Q: An arginine on one strand of the target, an mRNA interferase from Microbacteriaceae, pairs with two aspartates of a designed nanobody at once.

The target sequence is: MHRGRIVLVEFDPARGAEQRTTRPAVVVSNHGANAAAECSAYGVITVVPLTGNVRQVRPYQVCVPAERSGRGRDSKAQAEQVRSISVARVVRGLGWLDAELSAALDEALQVHLPL

The starting nanobody is: EVQLVESGGGLVQAGGSLRLSCAASGFTFSSRDADWYRQAPGKQRVVVASINSAGITPYSNSVKGRFTISRDNAKNTVYLQMNSLKPEDTAVYYCAALIQIPELDVYLLYWGQGTQVTVSS

In silico complex, binder last:
């Protein structure tokens, strides 16, 4: 699990054995934190959710075009919704942000969290 | 109605081969992600092979080089060719499909009832 990985996450409790509702998110925690979390049954990582609602992209958000995410739809990363999750909630990988989009997300996080 | 029906499981000797099939109805595989998961007794269900909409086929390290996922769009079917089978491959194998529901801003991961694969020494 590395920073910039796009993953599917189960933010809500599982609903049944035959289907699982998931939402995409970008891993933004550092490699050391991610590696430590994967070695624990209760490990935690930090993610930024993606949404398909791209009507308005704020300075603390990043547009992720469909062709650069490996998915069929444009999305946006919502840095203002950065949150921790249990590593057990990660269902599978979807793809990666490229270096340019990763840098844009770093800037969006700094807009939201002025460090 | 989305349905996935796995077939082709069974008992096989170590070193042998099986081909699993997953027939879909209610949607088409041709532009979607499809996965094979497996669940060994007492373990979590884990992905072992995927084929995405661009045709890229990632594998878990434990099956890489031995398993091959493929898609037949004319039959709306996804396959898992399993070669050089080992006792540790014993599991229930599930076909899965990833379907985006844009109105709800979610992806639904569907899978079928599974097919048992047992590898004896």
């Amino acid at each position: 699990m590395h920073r910039g990985r796009i993953v599917l996450v189960e933010f809500d409790p599982a609903r049944g054995a035959e289907q699982r509702t998931t939402r995409p998110a970008v891993v933004v925690s550092n490699h050391g934190a991610n590696a430590a979390a994967e070695c624990s049954a209760y490990g935690v990582i930090t993610v930024v959710p993606l949404t398909g609602n791209v009507r308005q992209v704020r300075p603390y958000q990043v547009c992720v075009p469909a062709e650069r995410s490996g998915r069929g739809r444009d999305s946006k990363a919502q840095a203002e919704q950065v949150r921790s999750i249990s590593v057990a909630r990660v269902v599978r990988g979807l793809g990666w942000l490229d270096a340019e989009l990763s840098a844009a997300l770093d800037e969006a996080l700094q807009v939201h969290l002025p460090l | 109605e989305v349905q996935l029906v796995e077939s082709g499981g069974g008992l096989v000797q170590a070193g042998g081969s099986l081909r699993l099939s997953c027939a879909a109805s209610g949607f088409t595989f041709s532009s979607r992600d499809a996965d094979w998961y497996r669940q060994a007794p007492g373990k979590q269900r884990v992905v072992v092979a995927s084929i995405n909409s661009a045709g890229i086929t990632p594998y878990s390290n434990s099956v890489k080089g031995r398993f091959t996922i493929s898609r037949d769009n004319a039959k709306n079917t996804v396959y898992l060719q399993m070669n050089s089978l080992k006792p540790e491959d014993t599991a229930v194998y599930y076909c899965a499909a990833l379907i985006q529901i844009p109105e709800l801003d979610v992806y639904l991961l569907y899978w079928g009832q599974g097919t048992q694969v047992t590898v004896s020494s």

How should I read the comparisons?

A: Structures and changes in binding alike are predictions, not measurements. Each variant alters the best design so far and is compared with it. Numbering runs sequentially along each chain, so that arginine is target Arg92.

Q: What does D35W+Q100Y do?

A: It is expected to reduce affinity, and its pose is uncertain. Binder Asp35 forms a salt bridge with target Arg92, while Gln100 only grazes target Arg73. Tryptophan cannot supply the negative charge, which may explain the loss.

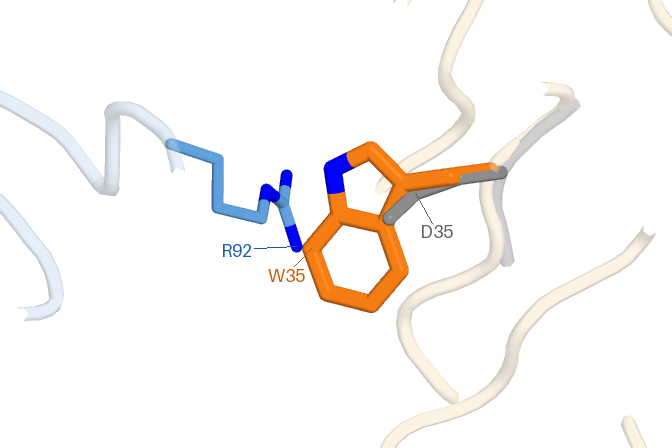
D35W beside target Arg92, overlaid on the earlier pose, with the old side chain gray, the new orange and the target blue. Dashes in these pictures mark polar contacts in a single prediction; the discussion ignores those that don't recur across predictions.

Q: And Y107D+L108I?

A: This pair is expected to reduce affinity, with no reliable pose. In CDR3, Tyr107 rests against target Leu8 and Pro24 while its backbone hydrogen-bonds to Thr22; binder Leu108 meets target Thr21. A small, charged aspartate probably replaces the ring's packing poorly.

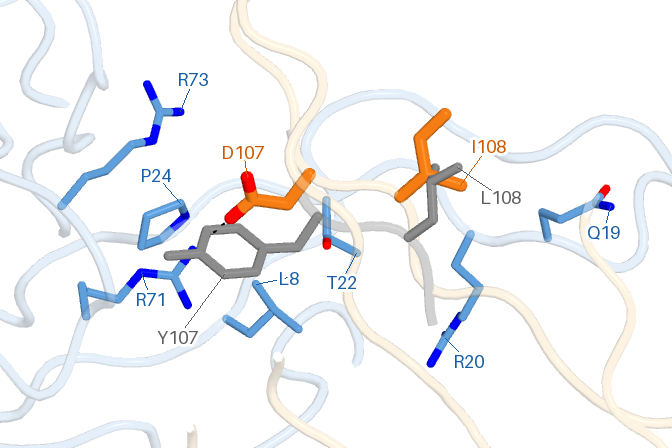
Y107D+L108I with target Leu8, Gln19, Thr22 and Pro24.

Q: What about L98H+Y107N?

A: Reduced affinity is expected, and the new contacts are unclear. Both original side chains lie against target Leu8, so polar replacements plausibly weaken a shared hydrophobic patch.

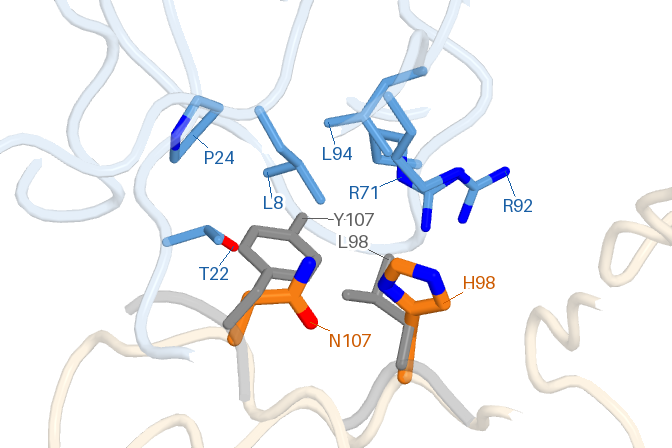
L98H+Y107N overlaid on the earlier pose, near target Leu8, Thr22 and Pro24.

Q: How does L98Y+V106T fare?

A: It is expected to reduce affinity, without a dependable pose. Tyrosine may fit poorly beside target Leu8, or threonine's hydroxyl may disturb the packing of binder Val106 against target Thr21 and Arg23.

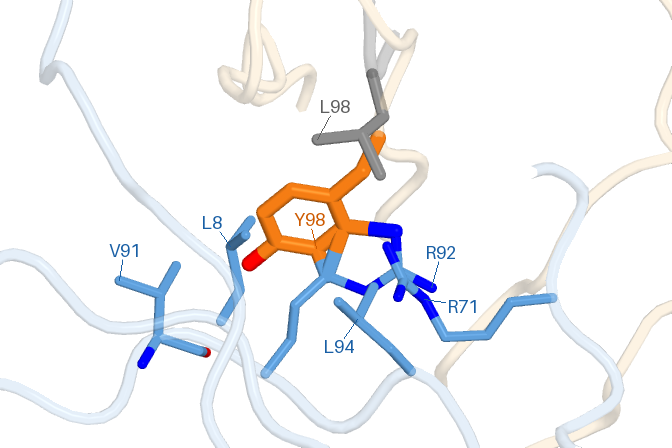
L98Y among target Leu8, Arg71, Val91, Arg92 and Leu94.

Q: And D33Q+V106Y?

A: These substitutions are expected to reduce affinity, and the binder's placement is doubtful. Neutral glutamine cannot reproduce Asp33's salt bridges to target Arg71 and Arg92, and tyrosine may be too bulky for valine's place. Either could be responsible.

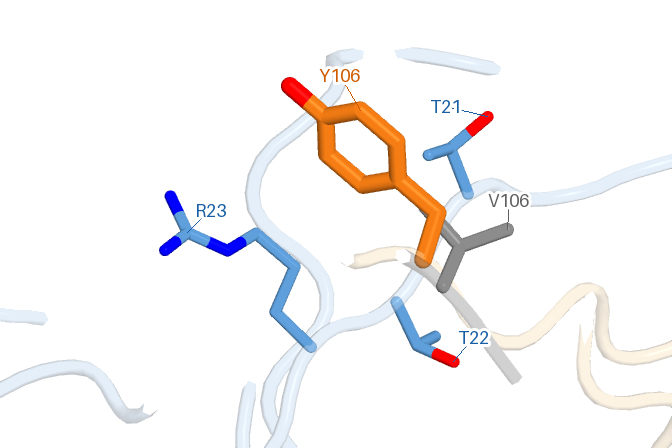
V106Y beside target Thr21, Thr22 and Arg23.

Q: What happens with D105Q+L108N?

A: The expectation is reduced affinity, with an unsettled pose. Binder Asp105 hydrogen-bonds to target Thr51 and the backbone of Gly52, which the longer glutamine may overshoot. Asparagine also removes hydrophobic surface beside target Thr21.

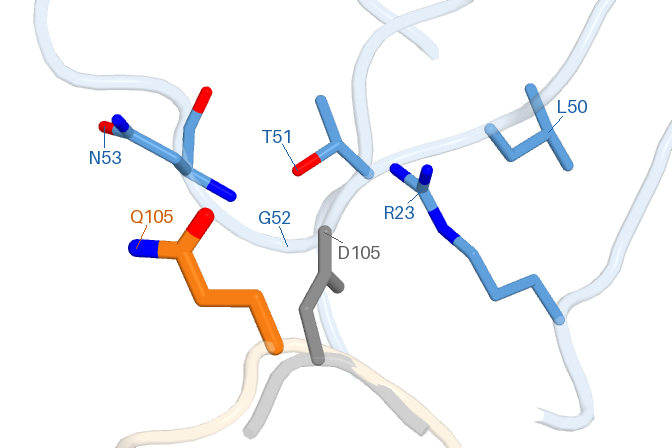
D105Q near target Arg23, Thr51, Gly52 and Asn53.

Q: What about L98V alone?

A: It is expected to reduce affinity. No trustworthy pose emerges, but the shorter valine may fail to reach target Leu8, suggesting that shape matters here as well as hydrophobicity.

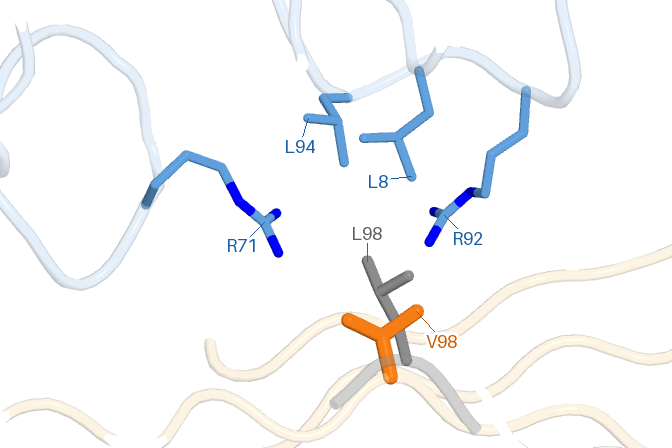
L98V overlaid on the earlier pose, near target Leu8, Arg71, Arg92 and Leu94.

Q: And L98V+Y107D?

A: The combination is also expected to reduce affinity, and its pose is uncertain. It shortens both side chains that meet target Leu8, though L98V alone could account for a loss. The start remains the best design so far.

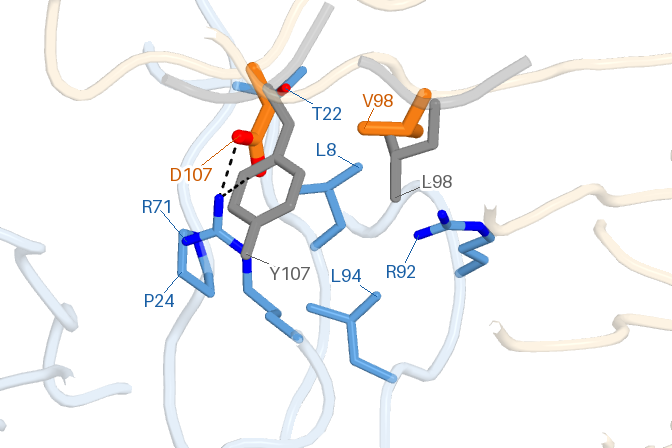
L98V+Y107D with target Leu8, Thr22 and Pro24.

Q: What does Q100Y do alone?

A: It is expected to enhance affinity greatly, and it is carried forward. Where glutamine only brushes target Arg73, tyrosine packs against it, plausibly because a broad ring suits arginine's flat charged group. Binder Val47 gains packing with target Arg92, and binder Asn52 a hydrogen bond to the backbone of target Gly70. Binder Pro102, Tyr107 and Trp111 lose packing with target Arg73, Leu8 and Glu18, respectively. This points to D35W as the liability in D35W+Q100Y.

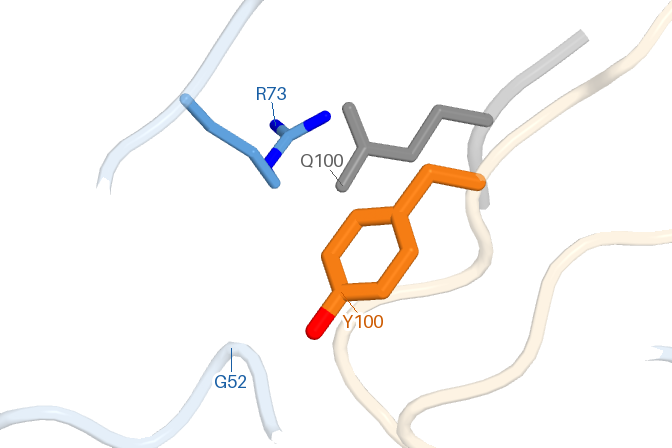
Q100Y beside target Gly52 and Arg73.

Q: How does D33E+L109I compare?

A: It is expected to leave affinity about unchanged and is not kept. Glutamate preserves both salt bridges, and isoleucine keeps the backbone hydrogen bond with target Arg20 while adding packing against Thr22 and Val91. Binder Tyr107 also gains a hydrogen bond to target Arg71, so extra contacts need not bring a benefit.

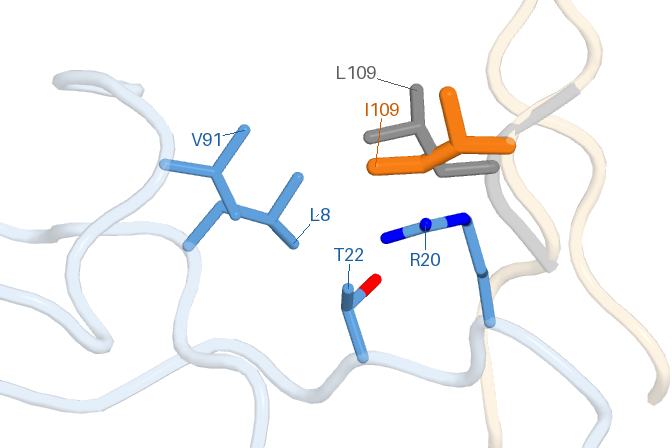
L109I among target Leu8, Arg20, Thr22 and Val91.

Q: And L104R+L108I?

A: This variant is expected to enhance affinity and becomes the best design so far. Position 108 shifts its packing from target Thr21 to Gln19, which binder Tyr110 stops touching. Arg104 only skims target Thr21 and Arg23, much as leucine skims Arg23. Isoleucine's branching may suit an extended backbone, but neither substitution can be credited alone.

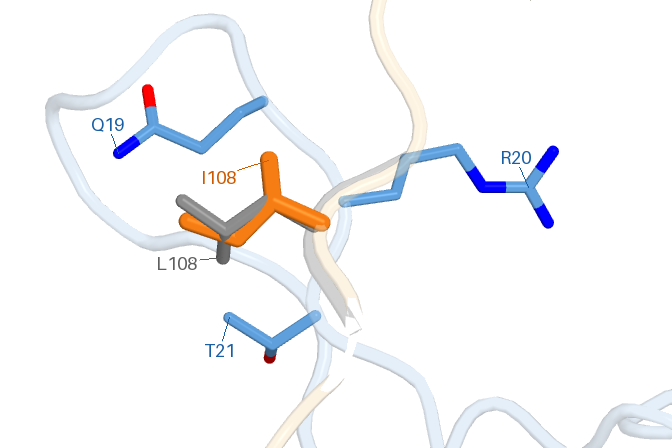
L108I beside target Gln19, Arg20 and Thr21.

Q: What about R32N+Y107D?

A: Reduced affinity is expected. Binder Asp107 keeps the backbone bonds with target Thr22 and trades packing against Pro24 for salt bridges with Arg71 and Arg73. Binder Trp111 also gains contacts with target Ala17 and Glu18. The bridges may not repay the lost ring and the cost of stripping water from charges. Position 32 has no stable contact either way, but could still contribute.

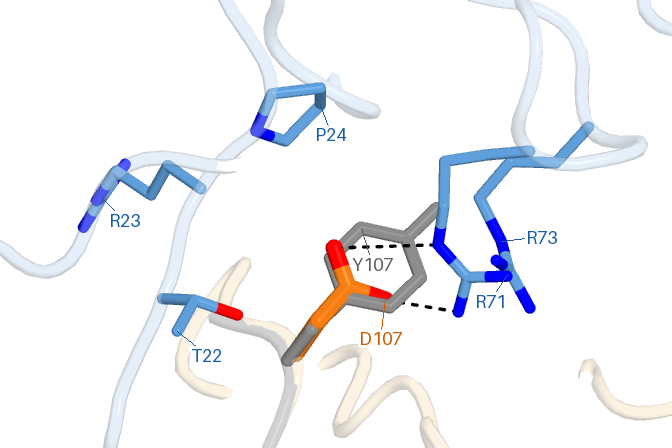
Y107D with target Thr22, Pro24, Arg71 and Arg73.

Q: What does S31L do?

A: It is expected to reduce affinity sharply. Neither residue touches the target consistently, yet binder Asp33 and Val47 lose their contacts with target Arg92, and binder Leu109 its backbone bond with target Arg20. Leucine may reshape CDR1, though the contacts do not show how.

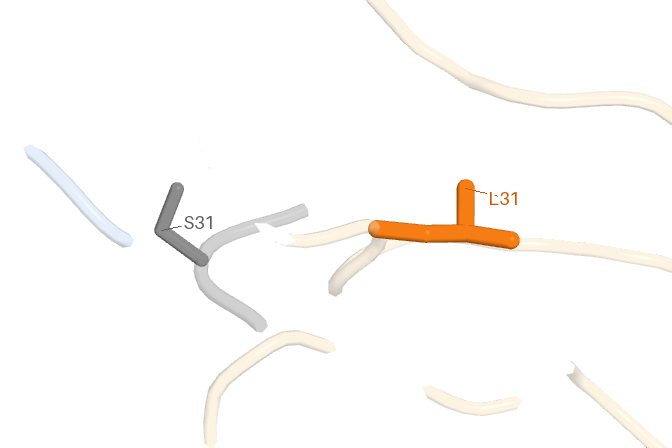
S31L with the old binder overlaid on the new pose and no target residue near enough to draw.

Q: And D105Y+I108H?

A: Together they are expected to reduce affinity. Tyrosine lies against target Gly52 and Asn53 but lacks aspartate's hydrogen bonds to Thr51 and Gly52, and binder Asn52 loses its bond to target Gly70. These losses apparently outweigh gains that include histidine's hydrogen bond to target Gln19 and packing against Thr21.

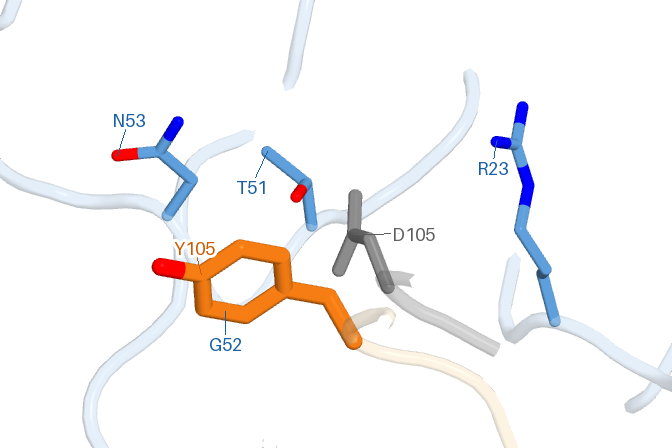
D105Y near target Arg23, Thr51, Gly52 and Asn53.

Q: How does S50G+L109F fare?

A: It is expected to reduce affinity greatly, with no reliable pose. Binder Leu109 packs against target Arg20 and pairs with its backbone, an arrangement a rigid ring might disrupt. Binder Ser50 scarcely reaches target Arg92, but glycine could loosen CDR2.

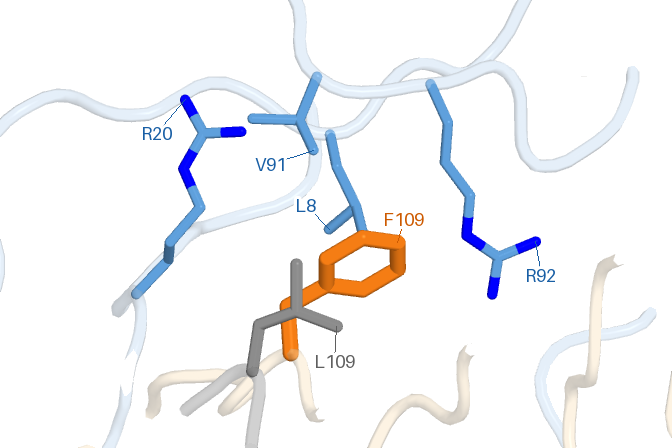
L109F among target Leu8, Arg20, Val91 and Arg92.

Q: What about A34M+P58D?

A: Enhanced affinity is expected, and both are kept. Unlike proline, Asp58 engages target Arg5, forming a salt bridge, and binder Ser50 now settles against target Arg92. Position 34 has no lasting contact before or after. The bridge is the likeliest explanation, although no variant isolates it.

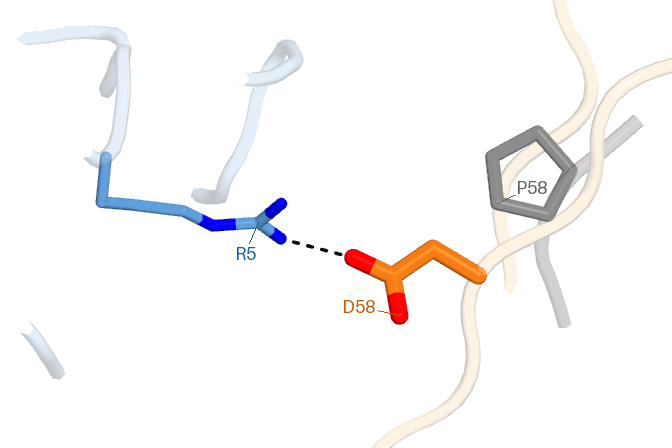
P58D beside target Arg5.

Q: And R32Y+G55V?

A: The pair is expected to enhance affinity and is carried forward. Neither position holds a target contact before or after, so contacts do not explain the gain. Less positive charge facing an arginine-rich surface, or steadier loops, might help.

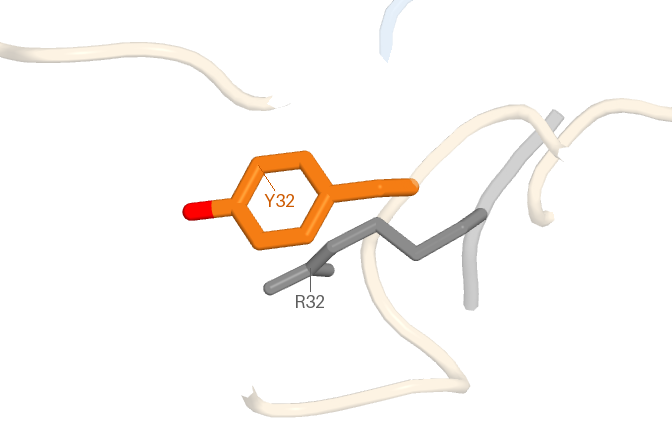
R32Y, with no target residue near enough to draw.

Q: What does R104Y+L109H do?

A: It is expected to reduce affinity steeply. Position 104 loses a glancing contact with target Thr21, and position 109 those with target Gln19 and Arg20, while binder Tyr107 regains packing with target Leu8. Such small shifts explain little, though histidine's polar ring may sit poorly beside target Leu8 and Val91.

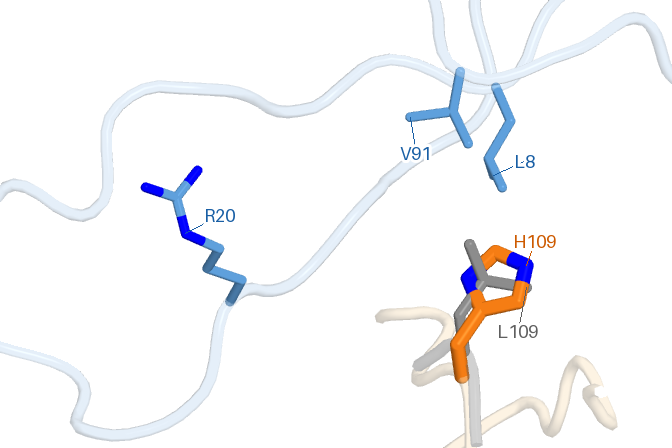
L109H near target Leu8, Arg20 and Val91.

Q: Which design is best overall?

A: The one carrying R32Y+A34M+G55V+P58D+Q100Y+L104R+L108I. Together these are expected to enhance affinity greatly over the start, with a confidently modelled interface.

Its sequence is: EVQLVESGGGLVQAGGSLRLSCAASGFTFSSYDMDWYRQAPGKQRVVVASINSAVITDYSNSVKGRFTISRDNAKNTVYLQMNSLKPEDTAVYYCAALIYIPERDVYILYWGQGTQVTVSS

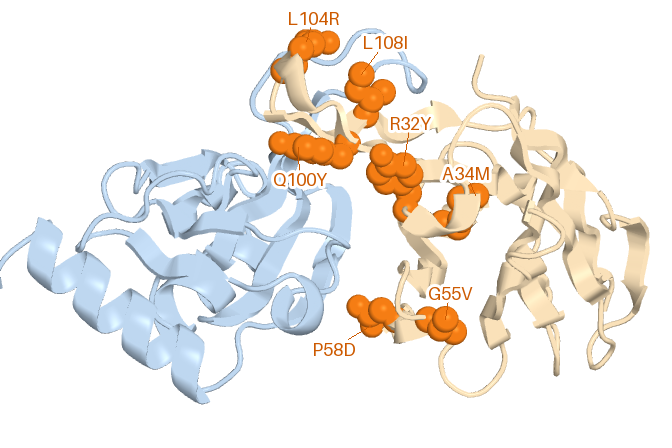
The whole final complex, target pale blue and binder pale orange, with side chains that differ from the start as orange spheres.

Q: What does this target want from a binder?

A: The predictions favor acidic side chains facing target Arg71, Arg92 and Arg5, supplied by binder positions 33, 35 and 58, and a tyrosine at 100 against target Arg73. Elsewhere in CDR3, they favor Leu98 against target Leu8, Asp105 bonding to target Thr51 and Gly52, and Val106 and Tyr107 lying along the target strand from Thr21 to Pro24. Aliphatic residues appear to suit binder positions 108 and 109.

They disfavor leucine at binder position 31 and valine at 98. Less certainly, since the evidence comes from paired substitutions, they disfavor removing the acids at 33, 35 or 105, shrinking Tyr107 to a small polar residue, or placing a ring at 109.